# Side-chain preferences of a minibinder for dTTP/UTP pyrophosphatase

A tryptophan projects from a strand of the target, a dTTP/UTP pyrophosphatase from Verrucomicrobiota. With neighboring leucine, tyrosine and phenylalanine side chains, it forms a hydrophobic patch bordered by charged residues.

Target sequence: MPISKEKANPKEGPSFILASGSPRRKDLLGDLLSEFSVQLSSAVELKSHPGGPLALVRENARMKASEVADGYPQSWVLGADTLVWLEDRIYGKPKNMEEAHSMLGELSGKTHSVSTGLCLIHKELAYDKTKVDTTRVTFLPFAAEEREEYFRYVDPLDKAGAYAMQTQADLIIESFEGSRSNVIGLPLPLLRDWLAEFGLI

Starting sequence of the 80-residue minibinder: HLSPETRALEAKLLRMADSMFARYGNHGDPKIATKTQQAYNVIKALLFGDDGADLTDAERLALAKDYIELVRRIEAEAEQ

The two are predicted to dock like this:
Amino acid sequence: MPISKEKANPKEGPSFILASGSPRRKDLLGDLLSEFSVQLSSAVELKSHPGGPLALVRENARMKASEVADGYPQSWVLGADTLVWLEDRIYGKPKNMEEAHSMLGELSGKTHSVSTGLCLIHKELAYDKTKVDTTRVTFLPFAAEEREEYFRYVDPLDKAGAYAMQTQADLIIESFEGSRSNVIGLPLPLLRDWLAEFGLI
Amino acid sequence: HLSPETRALEAKLLRMADSMFARYGNHGDPKIATKTQQAYNVIKALLFGDDGADLTDAERLALAKDYIELVRRIEAEAEQ
């Protein structure tokens, strides 16, 4: 027997969709929006781009948002992509501990970039815009012993650049310039201003 | 800089968008009011905001045409 008191209006759909399965992005977006839906994007992420890391992160964010937005023309859709990079090299998830040590060794004592592309689409309103936020992260000049200590607390194999800002950061991070939430995966200062422009917050 | 055609169409769009917002921005149906307000904000972002600054003349002309049609659709819906 149907429960008639809690009818949904089928024409409305969700007002805002996060096109990302990242629990970290869901938690961060929850700081700005009280209600939103999550839809996984099936878009295939690019691994490189002729325009370099910033062009790559923009295109990946847009591909994720566009794929979901095609199914939800009356919804705001947010896609996101985050890269760790130094010069033109992109640091993905290490395949094993040897690669994790190599990545941290290359980043040690240097300032690298963490960039997040955000794409906001509303098909019915003909809105499609992509923005990028970048945080500069400076690592301490650590050696193998400090990396071994860090890896006792942090599993690097599921983390871009073999590190996470959230756990034991004092062991490897000297300083950063920019948004901490950007390094986690969603730049809240940029996104807050952007959503406010359209009355979404 | 924008072509004379694009400038003329954007001027028309602005007048239409201002009229739409004035008449329907507080429409009794919340769905229509919300759509009107959001459409107005998106249009203003194109015309005056950073969102339009990266676009070519051809891209702005095409968006202006799309937004004129969006305004017409909202007005038709609001008057039903």

All structures and effects on binding described here are computed, and none has been tested experimentally. Each design is made from, and compared with, the best sequence so far, called the parent sequence.

## The hydrophobic patch and its acidic rim

The first design, R73->Q in binder helix 3, is a far poorer predicted binder. The arginine only grazes target E124, yet with glutamine the complex cannot be modeled confidently. Losing a positive charge near that glutamate may matter, although so light a contact hardly explains the size of the effect.

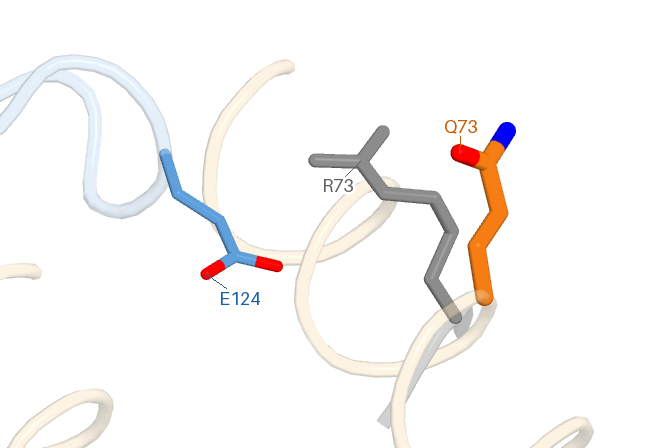
R73->Q overlaid on the parent pose, with the old side chain gray, the new one orange and target E124 blue. Only one of the repeated predictions is pictured each time, with dashes for its possible hydrogen bonds; some don't hold up in repeat predictions, and the text doesn't count them.

In binder helix 2, V42->M is predicted to impair binding severely. Valine nestles against target W76, L125, Y127 and F198, whereas the methionine design finds no reliable placement. Both side chains are nonpolar, which suggests that length or shape matters here.

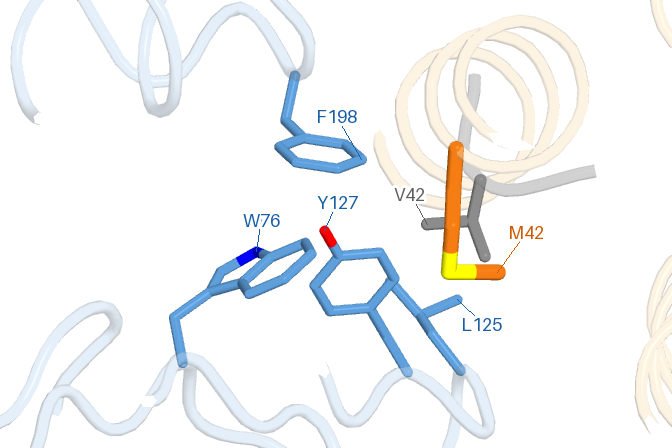
V42->M among target W76, L125, Y127 and F198.

At the same position, V42->E is expected to reduce affinity sharply. No dependable arrangement replaces the valine's packing. A carboxylate is costly to remove from water, and this hydrophobic patch probably offers little compensation.

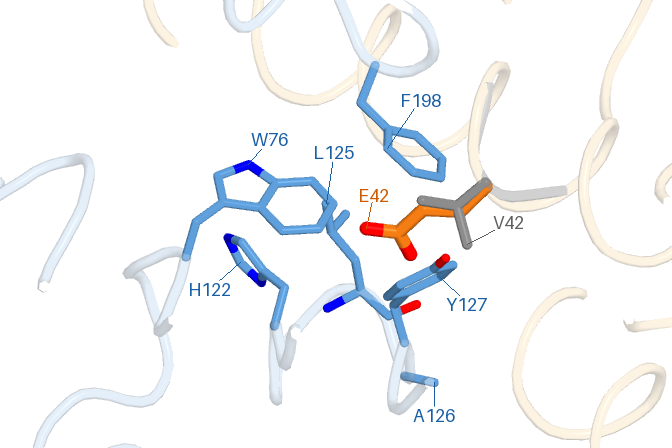
V42->E overlaid on the parent pose, with target W76, H122, L125, A126, Y127 and F198.

## The target surface from E124 to Y127

Y67->N, in binder helix 3, is expected to hurt. The tyrosine rests against target A126 and hydrogen bonds to its backbone, while the asparagine design has an uncertain binding mode. A short polar side chain may be a poor substitute for the ring's nonpolar surface.

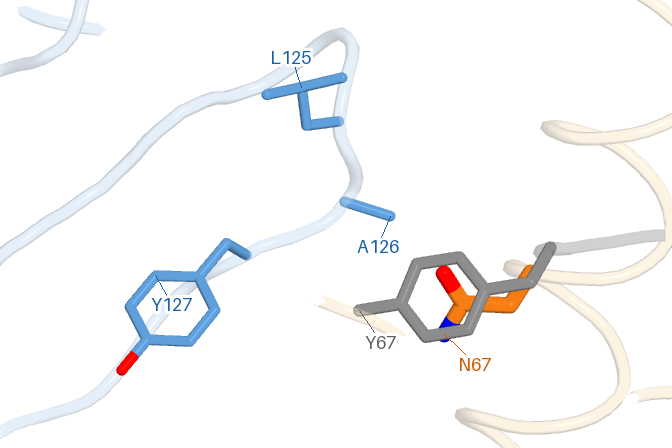
Y67->N beside target L125, A126 and Y127.

Together, V42->I in helix 2 and L70->V in helix 3 are predicted to improve binding. Isoleucine retains the packing against target W76, L125, Y127 and F198, and binder V70 meets target L125 as the leucine did. Isoleucine adds a carbon while keeping valine's branch near the backbone, and position 70 loses a carbon, so the pair may fit more closely around target L125. Neither change can be credited alone, and both enter the parent sequence.

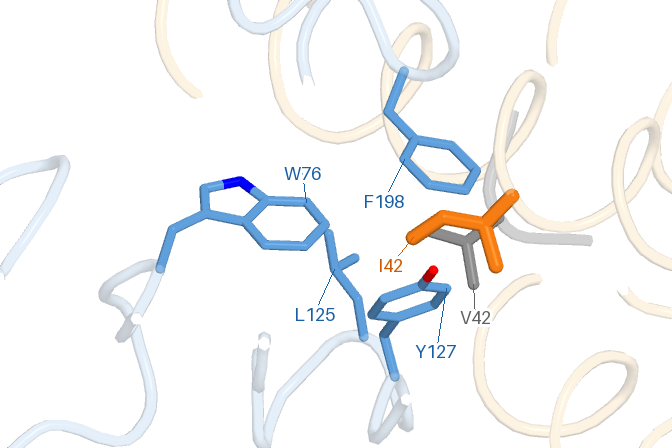
V42->I among target W76, L125, Y127 and F198.

A large loss of affinity is expected from R73->Y. The arginine's glancing contact with target E124 gives way to a complex with no convincing geometry. Tyrosine is large and can donate a hydrogen bond, but its rigid, neutral ring apparently cannot stand in for arginine.

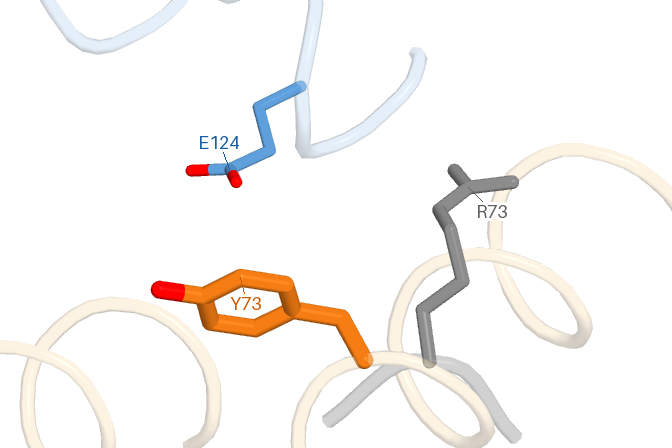
R73->Y overlaid on the parent pose, near target E124.

Combining R73->Y with the adjacent I74->H gives a much poorer predicted binder. In the parent sequence, R73 brushes target E124 and I74 has no persistent partner on the target. The new design cannot be placed reliably, and since R73->Y is already damaging alone, the histidine's contribution remains unknown.

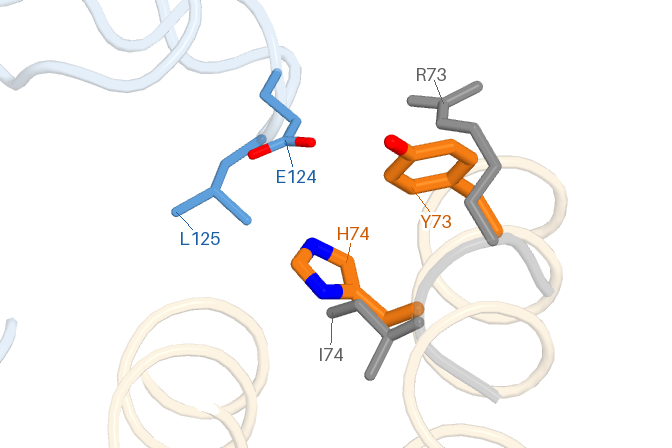
R73->Y and I74->H overlaid on the parent pose, near target E124 and L125.

Y67->L is expected to enhance affinity greatly. In the current parent sequence, the tyrosine still lies against target A126 but lacks its earlier hydrogen bond, and leucine only skims target L125 and A126. Elsewhere, binder loop residue D51 loses a hydrogen bond to target Y127 and also escapes the like charge of target E197.

The leucine's sparse contacts do not explain so large a gain. Relief of that repulsion may contribute, or a smaller side chain may let the helix settle, provided that, unlike asparagine, it remains nonpolar. L67 is carried forward.

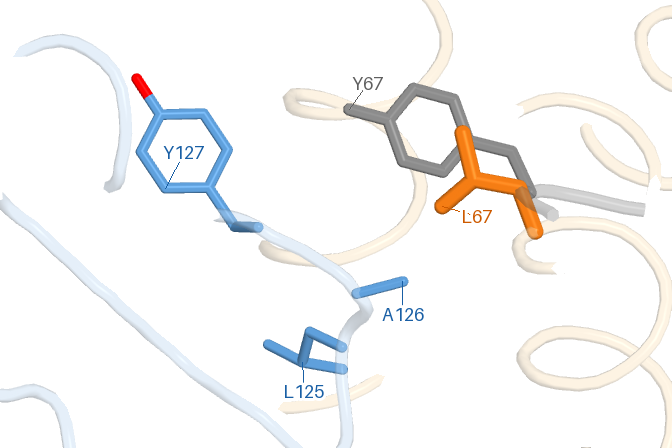
Y67->L beside target L125, A126 and Y127.

## The binder loops and the tryptophan

The design pairing D29->N in a binder loop with Q38->T in helix 2 is a poorer predicted binder. Neither residue at position 29 engages the target steadily. Binder Q38 both leans on target W76 and hydrogen bonds to it, whereas threonine touches target W76, L125 and F198 without that bond. The broader packing may not repay the lost polar interaction, though the loop change could share responsibility.

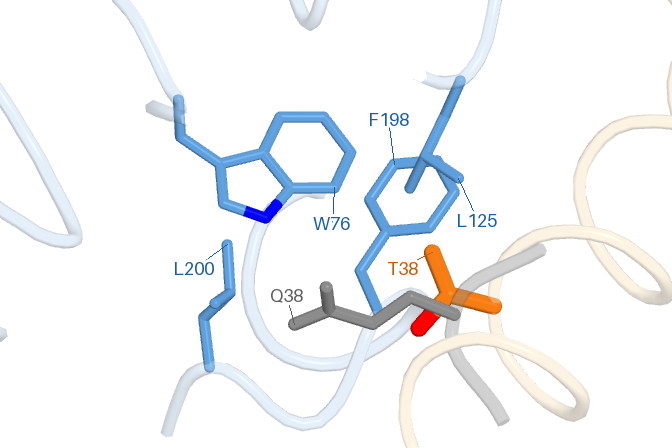
Q38->T with target W76, L125, F198 and L200.

The loop change D50->E leaves predicted binding essentially unchanged. Aspartate makes marginal contact with target K129, and the longer glutamate finds no lasting partner, suggesting that this contact contributes little. The parent sequence keeps D50.

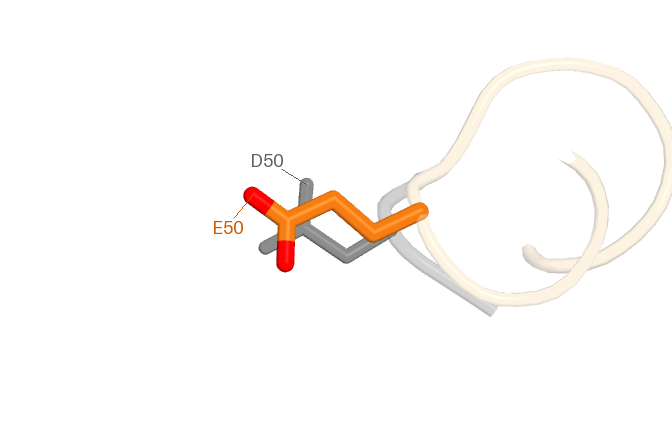
D50->E, with no target residue close enough to be drawn.

## The target backbone and the patch beside it

R73->K is predicted to impair binding strongly. In the present parent sequence, the arginine hydrogen bonds to the backbone of target E124, while lysine yields no trustworthy complex. Positive charge alone thus seems insufficient. Taken with glutamine and tyrosine, this points to a need for arginine's reach and its flat guanidinium group, rich in hydrogen bond donors.

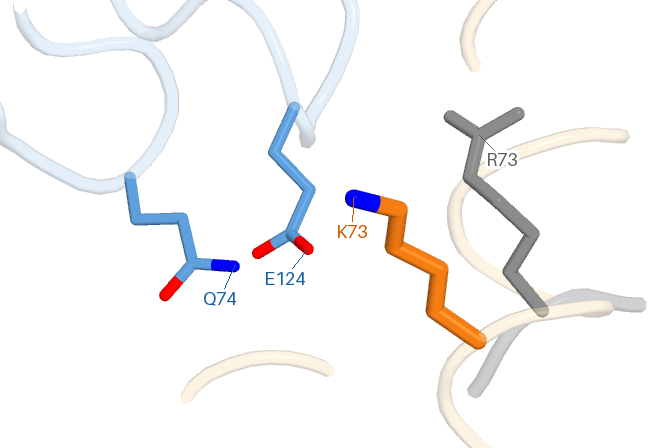
R73->K overlaid on the parent pose, near target Q74 and E124.

Back in helix 2, I42->N is expected to hurt badly. Isoleucine sits against target W76, L125, Y127 and F198, but asparagine leaves the binder's position unresolved. The two are broadly similar in size, so the likely cost is burying a polar amide among nonpolar groups.

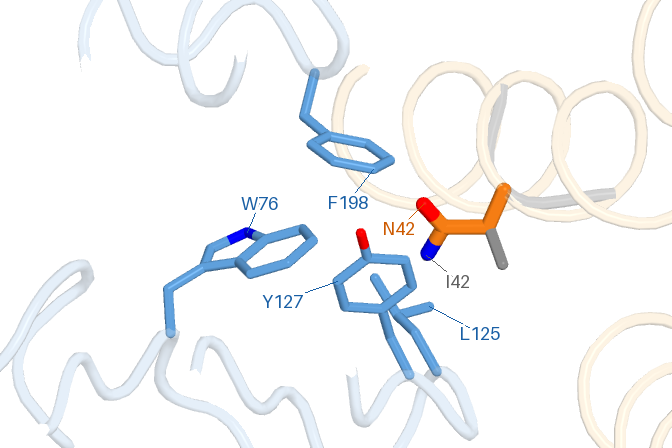
I42->N overlaid on the parent pose, among target W76, L125, Y127 and F198.

With L63->Q in helix 3, the design is a better predicted binder. Leucine scarcely reaches target A126, whereas glutamine hydrogen bonds to its backbone. The amide probably helps by satisfying a backbone polar group, something a hydrocarbon side chain cannot do. Q63 joins the parent sequence.

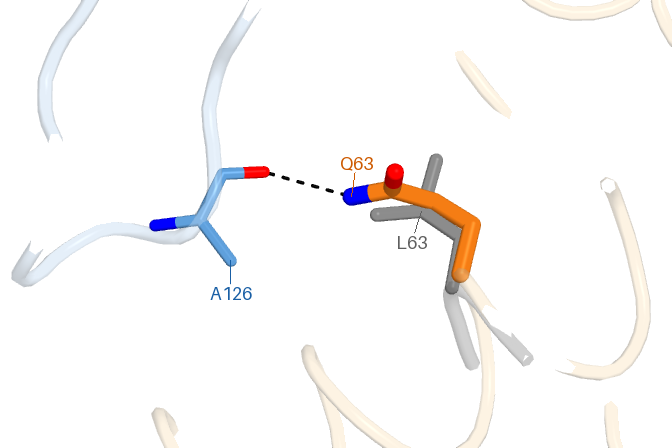
L63->Q beside target A126.

Further along helix 3, V70->W is expected to reduce affinity steeply. Valine fits against target L125, while the tryptophan design has no well-defined bound arrangement. Since both leucine and valine are accommodated here, the indole is probably too bulky for the space.

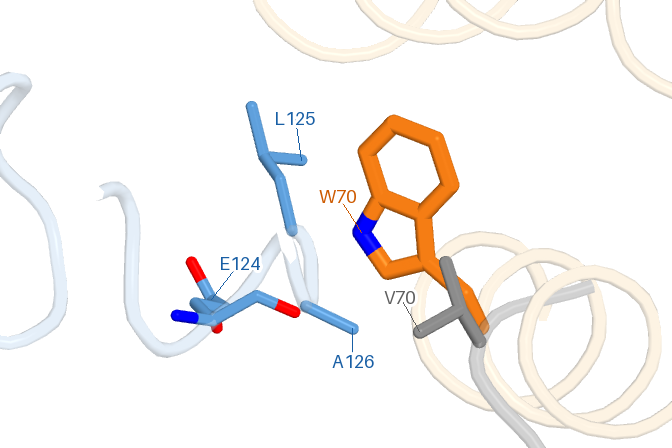
V70->W beside target E124, L125 and A126.

I42->R produces a far poorer predicted binder. The isoleucine now presses against target L125, Y127 and F198, and no credible complex emerges when arginine replaces it. Arginine plausibly combines the excess length suspected for methionine with the cost of burying a charge suspected for glutamate.

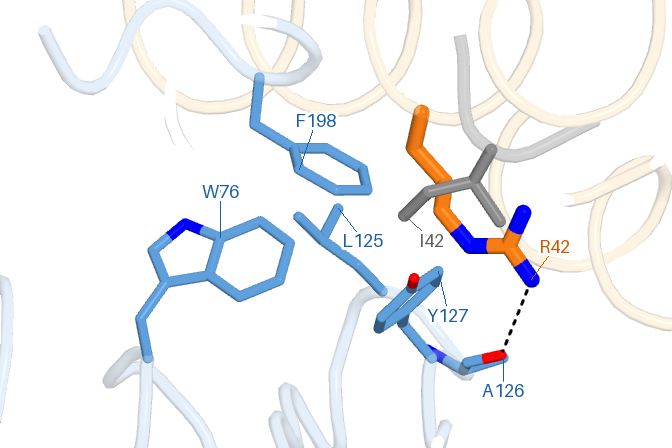
I42->R among target W76, L125, A126, Y127 and F198.

## The interface as a whole

The best design overall carries V42->I, L63->Q, Y67->L and L70->V. It is a far better predicted binder than the starting sequence, and its interface is modeled with confidence.

Final sequence: HLSPETRALEAKLLRMADSMFARYGNHGDPKIATKTQQAYNIIKALLFGDDGADLTDAERLAQAKDLIEVVRRIEAEAEQ

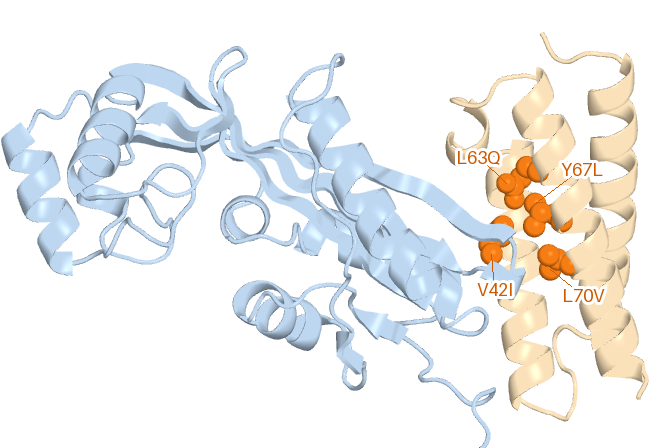
The final complex, with the target pale blue, the binder pale orange and side chains that differ from the start as orange spheres.

The predictions favor a compact, branched hydrophobic residue at binder position 42, where isoleucine meets target L125, Y127 and F198. A modest aliphatic residue at 70 adds packing against target L125, although the predicted advantage of I42 and V70 is known only as a pair. At binder position 67, leucine is preferred to tyrosine or asparagine despite making little direct contact.

Around this center, the models favor polar side chains that reach the target's rim and backbone. Binder Q63 hydrogen bonds to the backbone of target A126, and binder Q38 to target W76 and the backbone of F198. Binder K35 forms a salt bridge with target E124 and lies against L125, binder N41 bonds to the backbone of target E197, and binder D51 rests on target K129, though these positions are never varied. Arginine is favored at 73 over every replacement tried, even though it is not among the final model's main contacts.

The choices to avoid, by these predictions, are long, polar or charged residues at binder position 42, a bulky ring at 70, a short amide at 67 and the replacement of R73, even by lysine.